Target, a J domain-containing protein from Treponema: MIKKDDNYALLGISPEASVAEIKTAFRKKAKLHHPDLIQYKTGEEKEKSESAMRLLLNAYQNILKEKTNSENPFDYFDFFSKKNPAESFDYRLWLLKKTDYESRAKLIFFDLFHGLEQSAVEEYNKRRSEAGGFYLSKYFNREDFMDCGFVLAEDLYFRGEYYESFLLLEEIFYLEKQKPYFKHFFPEVTDLIKSIIIDKLHRYVEDELAIDCYEAALELGFKKVDRANILKRMSEIYYRFGDSYKASQYVNEAMKLNPKLRGIKIIQNQLENHYDYN

Starting minibinder, 71 residues: MSLSDFPPGDPNLERFLAAKEALKPKVRGKGIEKFPERYQKFVERLKAEGLSEEEILDKLADEVFFHLALR

Structure prediction before any mutation:
Amino acid sequence: MIKKDDNYALLGISPEASVAEIKTAFRKKAKLHHPDLIQYKTGEEKEKSESAMRLLLNAYQNILKEKTNSENPFDYFDFFSKKNPAESFDYRLWLLKKTDYESRAKLIFFDLFHGLEQSAVEEYNKRRSEAGGFYLSKYFNREDFMDCGFVLAEDLYFRGEYYESFLLLEEIFYLEKQKPYFKHFFPEVTDLIKSIIIDKLHRYVEDELAIDCYEAALELGFKKVDRANILKRMSEIYYRFGDSYKASQYVNEAMKLNPKLRGIKIIQNQLENHYDYN
Amino acid sequence: MSLSDFPPGDPNLERFLAAKEALKPKVRGKGIEKFPERYQKFVERLKAEGLSEEEILDKLADEVFFHLALR
Repeated sequence: MIKKDDNYALLGISPEASVAEIKTAFRKKAKLHHPDLIQYKTGEEKEKSESAMRLLLNAYQNILKEKTNSENPFDYFDFFSKKNPAESFDYRLWLLKKTDYESRAKLIFFDLFHGLEQSAVEEYNKRRSEAGGFYLSKYFNREDFMDCGFVLAEDLYFRGEYYESFLLLEEIFYLEKQKPYFKHFFPEVTDLIKSIIIDKLHRYVEDELAIDCYEAALELGFKKVDRANILKRMSEIYYRFGDSYKASQYVNEAMKLNPKLRGIKIIQNQLENHYDYN
Repeated sequence: MSLSDFPPGDPNLERFLAAKEALKPKVRGKGIEKFPERYQKFVERLKAEGLSEEEILDKLADEVFFHLALR
């Protein structure tokens, strides 16, 4: 029998942790017991890993149940708590029958937290491609959006969908700045933003989408070294767009911020030669 | 959406609708100020959108049920 504080300690989180932090902590600890990592272990070592995974899953489920129950102000939930969840109302099926964006946003949230990440990402991408102006943040209060939006952004990131991941993380960034919610967990947001902006955009995202992200990133509080790199990437994109004056301006700003900026020589040479052809 | 919009043999829907109807008198009797802050803000938003009391209660029941389903 594990006490309330033992469940949080098992995940390495505080009782004040957000739902996003709880899910992230579970994912990180569960990786240590993934079948790919334990398949070469002996019987005793393998049994220990499987037991640890069961304890982690149980702690995770108990914490999520507690968070849900602490917000239930009625005996009304005694009605539901007496039923086998597998035999209770199929809430997912009910959401699937609805076509309004609010219900689709709830379906995304539900699927992200029930191990149906593929279905959640597919639904999100479909609604985002439509002309109706689907924005996940429209359909949740602030904290629910931050929890759902972060988990979704992380899944998008691991799937290589960096543009949509950045858009969600940018919204979360400004919401946290207005009123802290993630607090000590907030570095998870800024670390993903930095990874996207510094490492991923120039390799994996089309120029037209990447430039929007770089321009937004200049306002996110990057250090001088990183801002110089951002300006360099922007200059390369504007040069490819045919805007040599804007490209030159960004090169000059980048050099002011970091005179030792790596890789700048290529674009400098291109800009020096461009004038002769125009 | 009403019970007449679904086949009578869908007990899952009927149970959900019954649960929603059972919540409404508890909200009326307790008052929204006794609910967690998330539901007070939810109701305030719906009032600003101009929804009727019955529409608000129906959506509040959906919101409560949604958060229960996350477990």

The site is rich in aromatic residues, including target F74, F77, F80, F89, Y91, W94, F109 and F140, with charged E71, E102, K106 and D144 among them. The binder meets it mainly through helices 1 and 4. All structures and binding outcomes here are predicted, not measured. Each round tests replacements in the binder against the baseline, the best design so far.

Problem: What does F35I+F65L+F66R do to the starting design?

Solution: Predicted affinity decreases sharply, and the binder can no longer be placed reliably. In the baseline, loop residue F35 touches target P73 and F74, while on helix 4, F65 meets target F80 and F66 sits among target Y91, K106, F109 and F140. Arginine probably suits that largely aromatic pocket poorly, but no single replacement can be blamed.

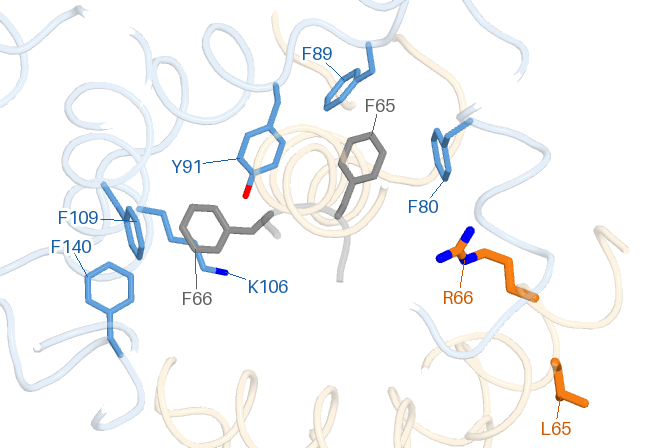
F66R and F65L near target F80, Y91, F109 and F140, with old side chains gray, new ones orange and target residues blue. In every panel, a dashed line is a polar contact in that particular model; the text counts only contacts that most of the models share.

Problem: How does D62L, on helix 4, fare?

Solution: Predicted affinity is about the same, so the baseline stays. The aspartate only grazes target Y91 and K106, whereas leucine rests against target W94. The binder shifts, and its F16 loses target F89 and W94, so gains and losses may cancel.

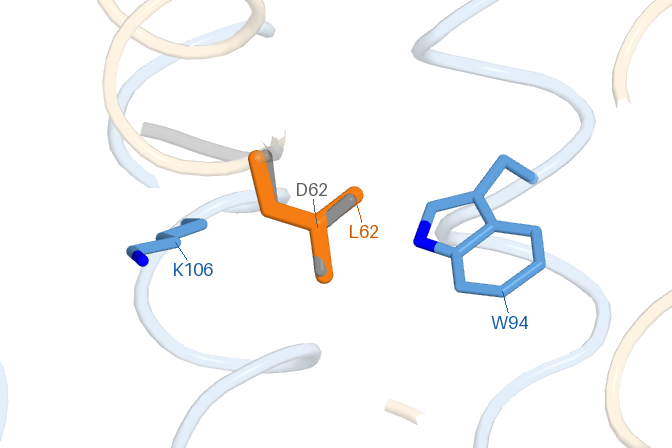
D62L with target W94 and K106.

Problem: Does L68I, which moves a side-chain branch on helix 4, matter?

Solution: Modelled binding hardly changes, and L68 is kept. Leucine contacts target F77 and F80, while isoleucine contacts target N72 and Y76. Either hydrophobic shape appears able to find partners here.

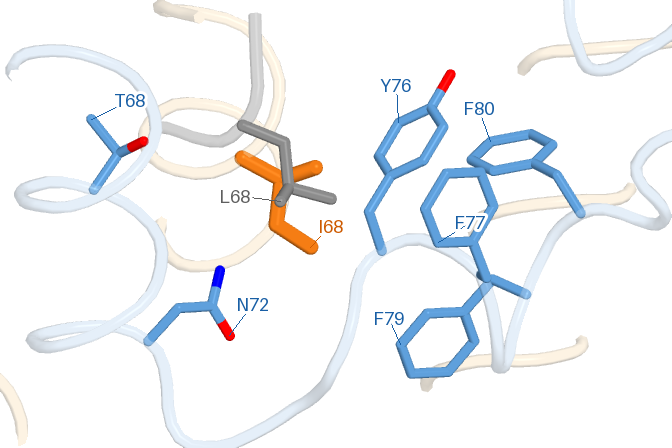
L68I among target N72, Y76, F77 and F80.

Problem: What follows from L23T on helix 1?

Solution: The variant is predicted to bind far more weakly. Leucine lies against the rings of target F74 and Y76, and with threonine no dependable arrangement emerges. A shorter, polar side chain probably covers those rings poorly, and its beta branch is less suited to a helix.

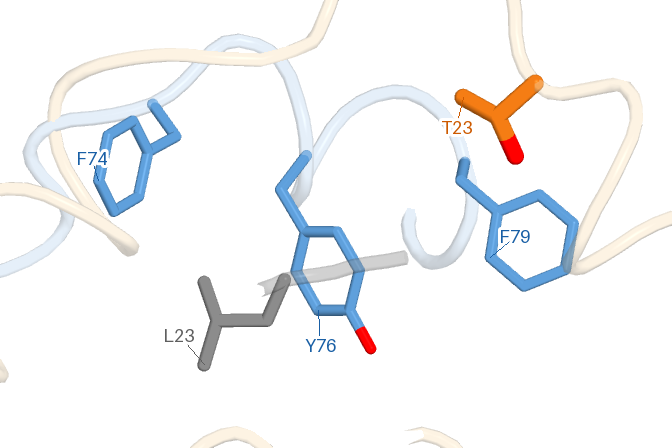
L23T beside target F74, Y76 and F79.

Problem: What is the effect of A19I+D62E+L70V?

Solution: The combination is predicted to diminish binding, and the binder's position becomes uncertain. In the baseline, A19 on helix 1 touches target F80 and hydrogen bonds through its backbone to target Y76. Binder D62 makes only glancing contact, and L70 meets target F109. Isoleucine may crowd a close fit or valine fall short, but this round cannot separate the causes.

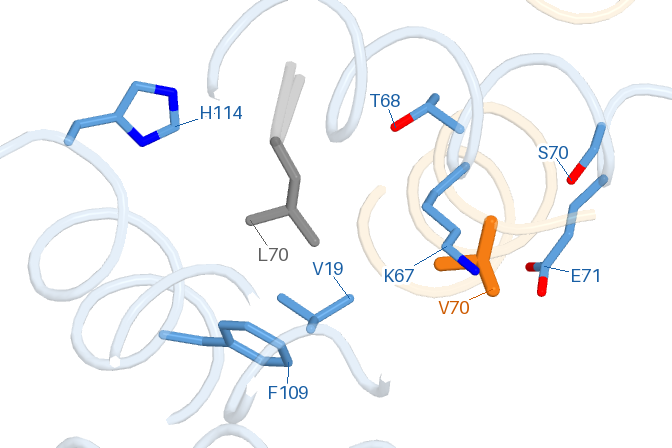
L70V with target T68, E71, F109 and H114.

Problem: How does K30F+E63L+A69R compare with the baseline?

Solution: The modelled interface deteriorates, leaving no trustworthy placement. Binder K30, on helix 2, originally hydrogen bonds to the backbone of target P73. On helix 4, E63 forms a salt bridge with target K106, and A69 fits against target Y91 and F110. Removing the polar partners or forcing arginine into alanine's space could each contribute.

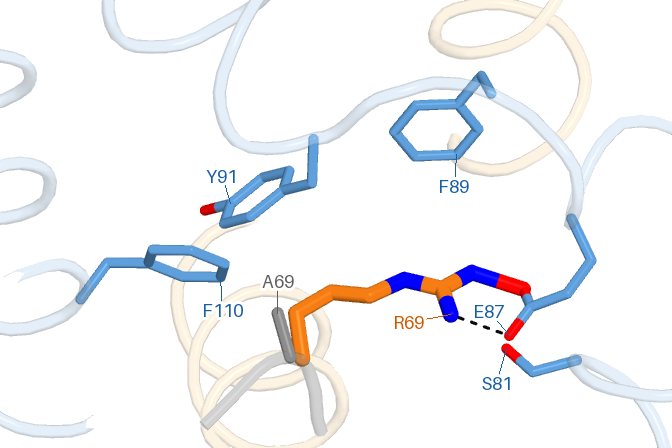
A69R near target F89, Y91 and F110.

Problem: What happens with L23A?

Solution: Predicted affinity decreases, and the complex is again poorly defined. Alanine presumably cannot cover target F74 and Y76 as leucine does. The loss is milder than with threonine, perhaps because alanine is nonpolar and favors a helix.

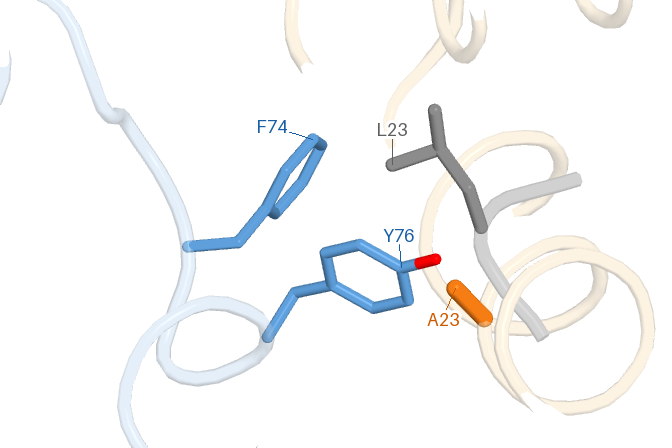
L23A facing target F74 and Y76.

Problem: Where does R38Q+F65R+F66V lead?

Solution: This variant is predicted to bind much more weakly, with no reliable fit to the target. Glutamine cannot keep the salt bridges that R38, on helix 3, makes with target E71 and D144. The binder also gives up the rings facing target F80 and the pocket around target F109. Both rounds that remove F65 and F66 fare badly, which suggests the pair matters without isolating either.

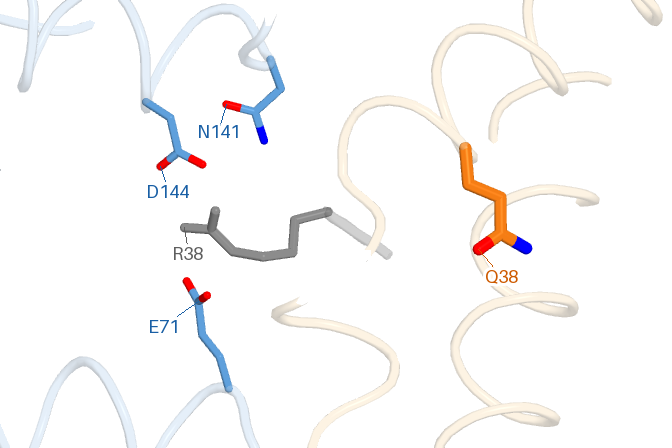
R38Q with target E71, N141 and D144.

Problem: What does K26Y do on helix 1?

Solution: Predicted affinity increases, and K26Y enters the baseline. Lysine lies along target F74 and Y76, whereas tyrosine meets target Y76 and F77. A ring plausibly suits this aromatic stretch better than a flexible, charged chain. Elsewhere, binder L3 gains target W94, and binder R15 gains target S88 and F89.

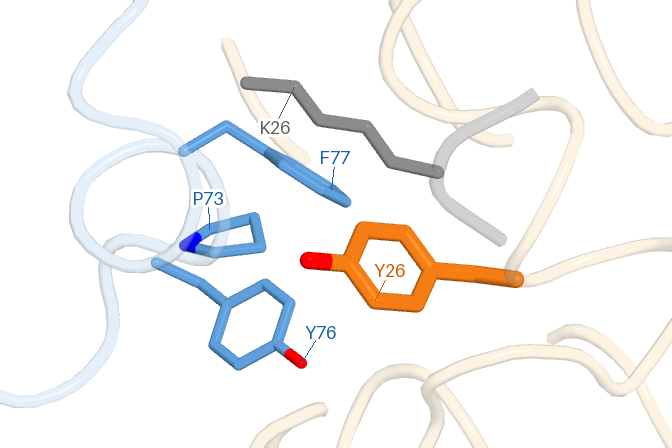
K26Y beside target P73, Y76 and F77.

Problem: With Y26 in place, how does V64L on helix 4 fare?

Solution: It is predicted to boost binding and is carried forward. Leucine keeps valine's contacts with target P73 and F74 and adds a backbone hydrogen bond to target N72, while binder R71 gains a salt bridge with target D75. Leucine's longer reach and greater helix preference may help seat this end of the binder.

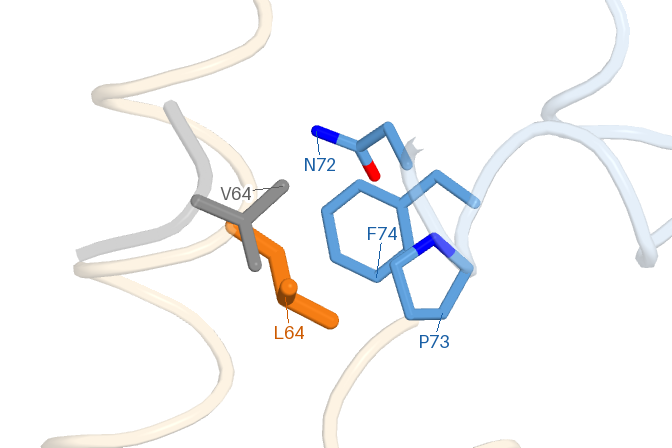
V64L against target N72, P73 and F74.

Problem: What comes of Y26L+K30E+L64V?

Solution: The modelled interface deteriorates. Leucine at binder position 26 loses tyrosine's contact with target F77, and valine at 64 loses the backbone hydrogen bond to target N72. Position 30 has no lasting contact before or after, and the binder shifts. Giving up both earlier gains is a likely cause, though the charge reversal could also contribute.

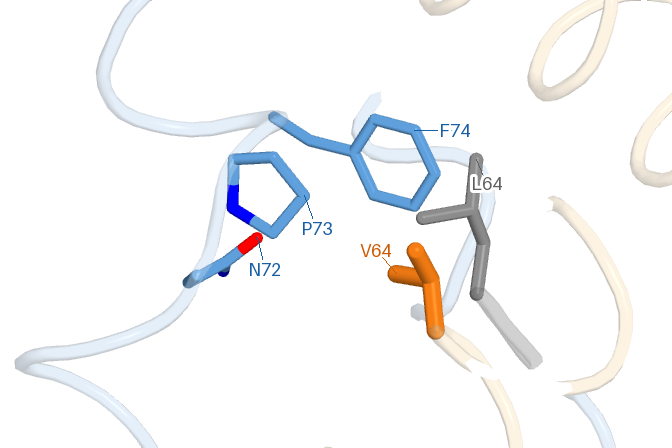
L64V with target N72, P73 and F74.

Problem: How does the design respond to F16M+F66Y+R71H?

Solution: Predicted affinity decreases greatly, although many contacts survive. On helix 1, M16 still touches target F89 and W94, while Y66 keeps its pocket and adds a hydrogen bond to target D144. At the binder's tip, histidine bonds backbone to backbone with target T68 but loses arginine's salt bridge to target D75. Binder L23 also loses target F74. These losses may outweigh the new bonds.

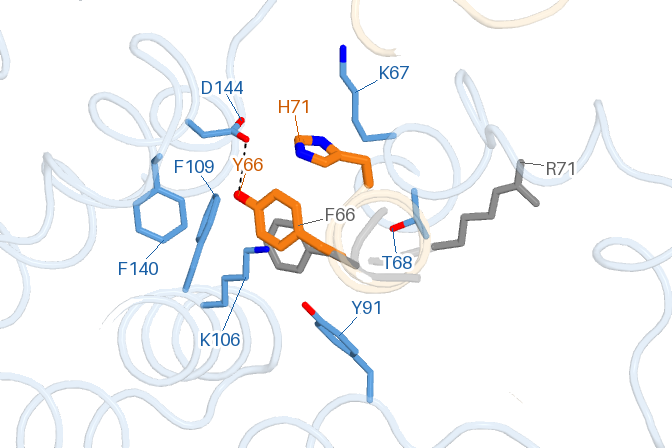
F66Y and R71H with target T68, Y91, F109, F140 and D144.

Problem: What does Y26R do on its own?

Solution: It is predicted to diminish binding severely. Arginine touches target F74 in place of tyrosine's partner, target F77. Elsewhere, binder A19 loses target F74, binder D62 loses target Y91, and binder K41 approaches the like charge of target K179. Together with the lysine and leucine variants, this suggests that position 26 prefers a ring.

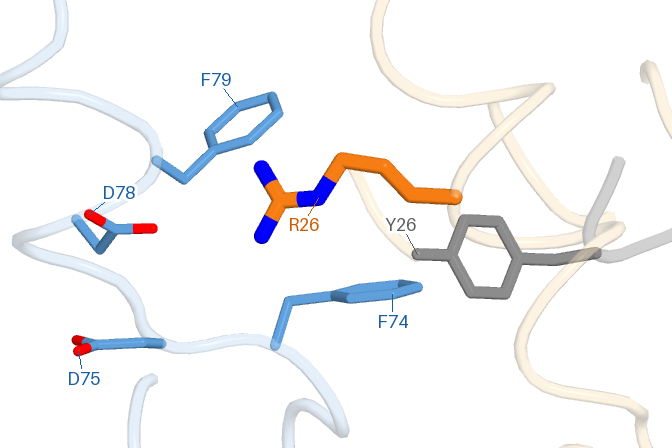
Y26R near target F74, D75, D78 and F79.

Problem: Does I32V, one carbon shorter on helix 2, make a difference?

Solution: The variant is predicted to bind far more weakly. Neither side chain has a consistent target partner. Binder D10 loses its salt bridge with target K97, and binder E63 nears the like charge of target E102, but the contacts do not explain so large an effect.

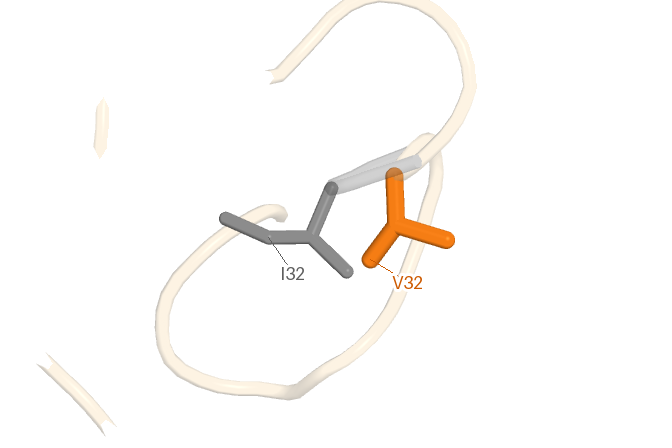
I32V, with no target residue close enough to be drawn.

Problem: What is the result of F6W+L17F+F35L?

Solution: The design is predicted to bind more tightly, and all three replacements join the baseline. In the binder's opening loop, F6 touches target W94, K97 and K98, while tryptophan covers target L93, W94 and K97. Position 17 on helix 1 has no regular target contact either way. L35 only brushes target P73, where F35 lies against target P73 and Y76. The broader ring at position 6 is a plausible source of the gain, but it is not tested alone.

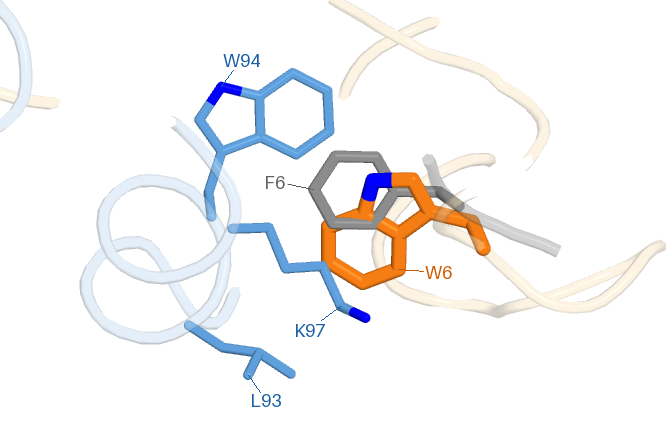
F6W against target L93, W94 and K97.

Problem: How does F16K on helix 1 turn out?

Solution: Predicted affinity decreases steeply, and the binder has no well-defined position. Phenylalanine rests against target F89 and W94. Lysine removes that ring contact and probably brings an unpaired charge into a hydrophobic patch.

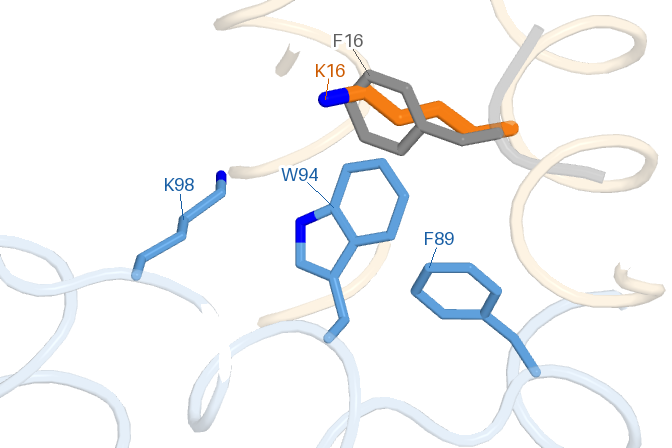
F16K with target F89, W94 and K98.

Problem: What does A22S+E63D+F66Y change?

Solution: The modelled interface deteriorates markedly, so the baseline stands. Serine on helix 1 keeps alanine's contact with target F79, but the shorter D63 loses the salt bridge to target K106. Binder Y66 again hydrogen bonds to target D144, and the binder shifts, taking its A19 and L23 off target F74. Both Y66 variants fare badly, hinting that the hydroxyl disturbs the fit, although each carries other replacements.

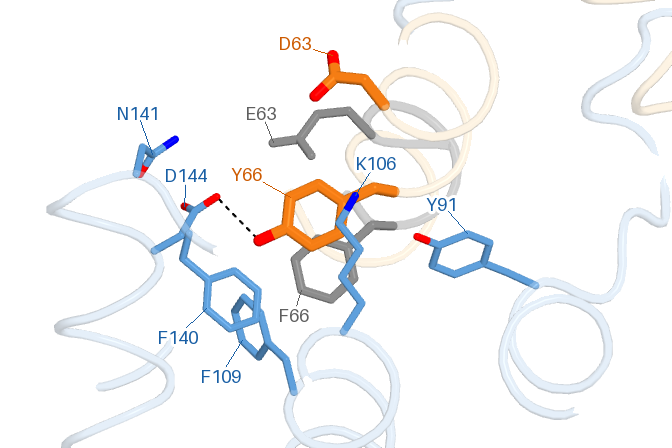
F66Y and E63D among target Y91, K106, F109, F140 and D144.

The best design carries F6W+L17F+K26Y+F35L+V64L. Its interface is modelled with confidence, and it is predicted to bind far more tightly than the start.

Final sequence: MSLSDWPPGDPNLERFFAAKEALKPYVRGKGIEKLPERYQKFVERLKAEGLSEEEILDKLADELFFHLALR

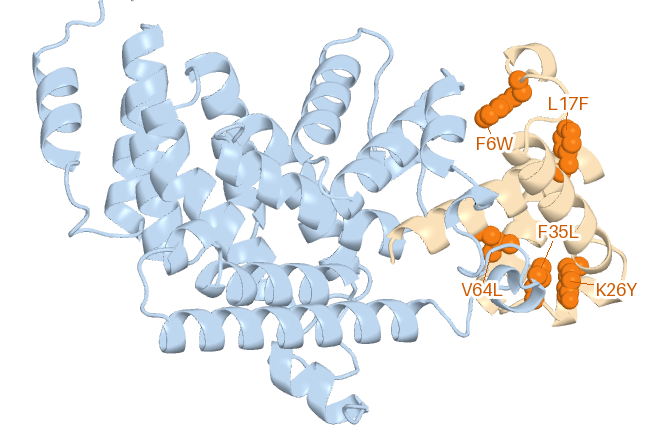
The whole final complex, with the target pale blue, the binder pale orange and side chains that differ from the start as orange spheres.

The predictions favor a binder that covers this target's aromatic residues with well-fitted hydrophobic side chains. The clearest evidence, from single replacements, supports F16 against target F89 and W94, L23 against target F74, Y26 against target F77, and L64 against target P73 and F74. Combined replacements give less direct support to binder W6 beside target W94, phenylalanines at 65 and 66 around target Y91, and small alanines at 19 and 69. Salt bridges accompany this core, joining binder R38 to target E71 and D144, binder E63 to target K106, and binder R71 to target D75.

The predictions argue against positive charge at binder positions 16 and 26, small or polar residues at 23, and shortening I32 despite its lack of steady target contact. More tentatively, they favor leaving F66 and E63 alone, even when a variant offers an extra hydrogen bond.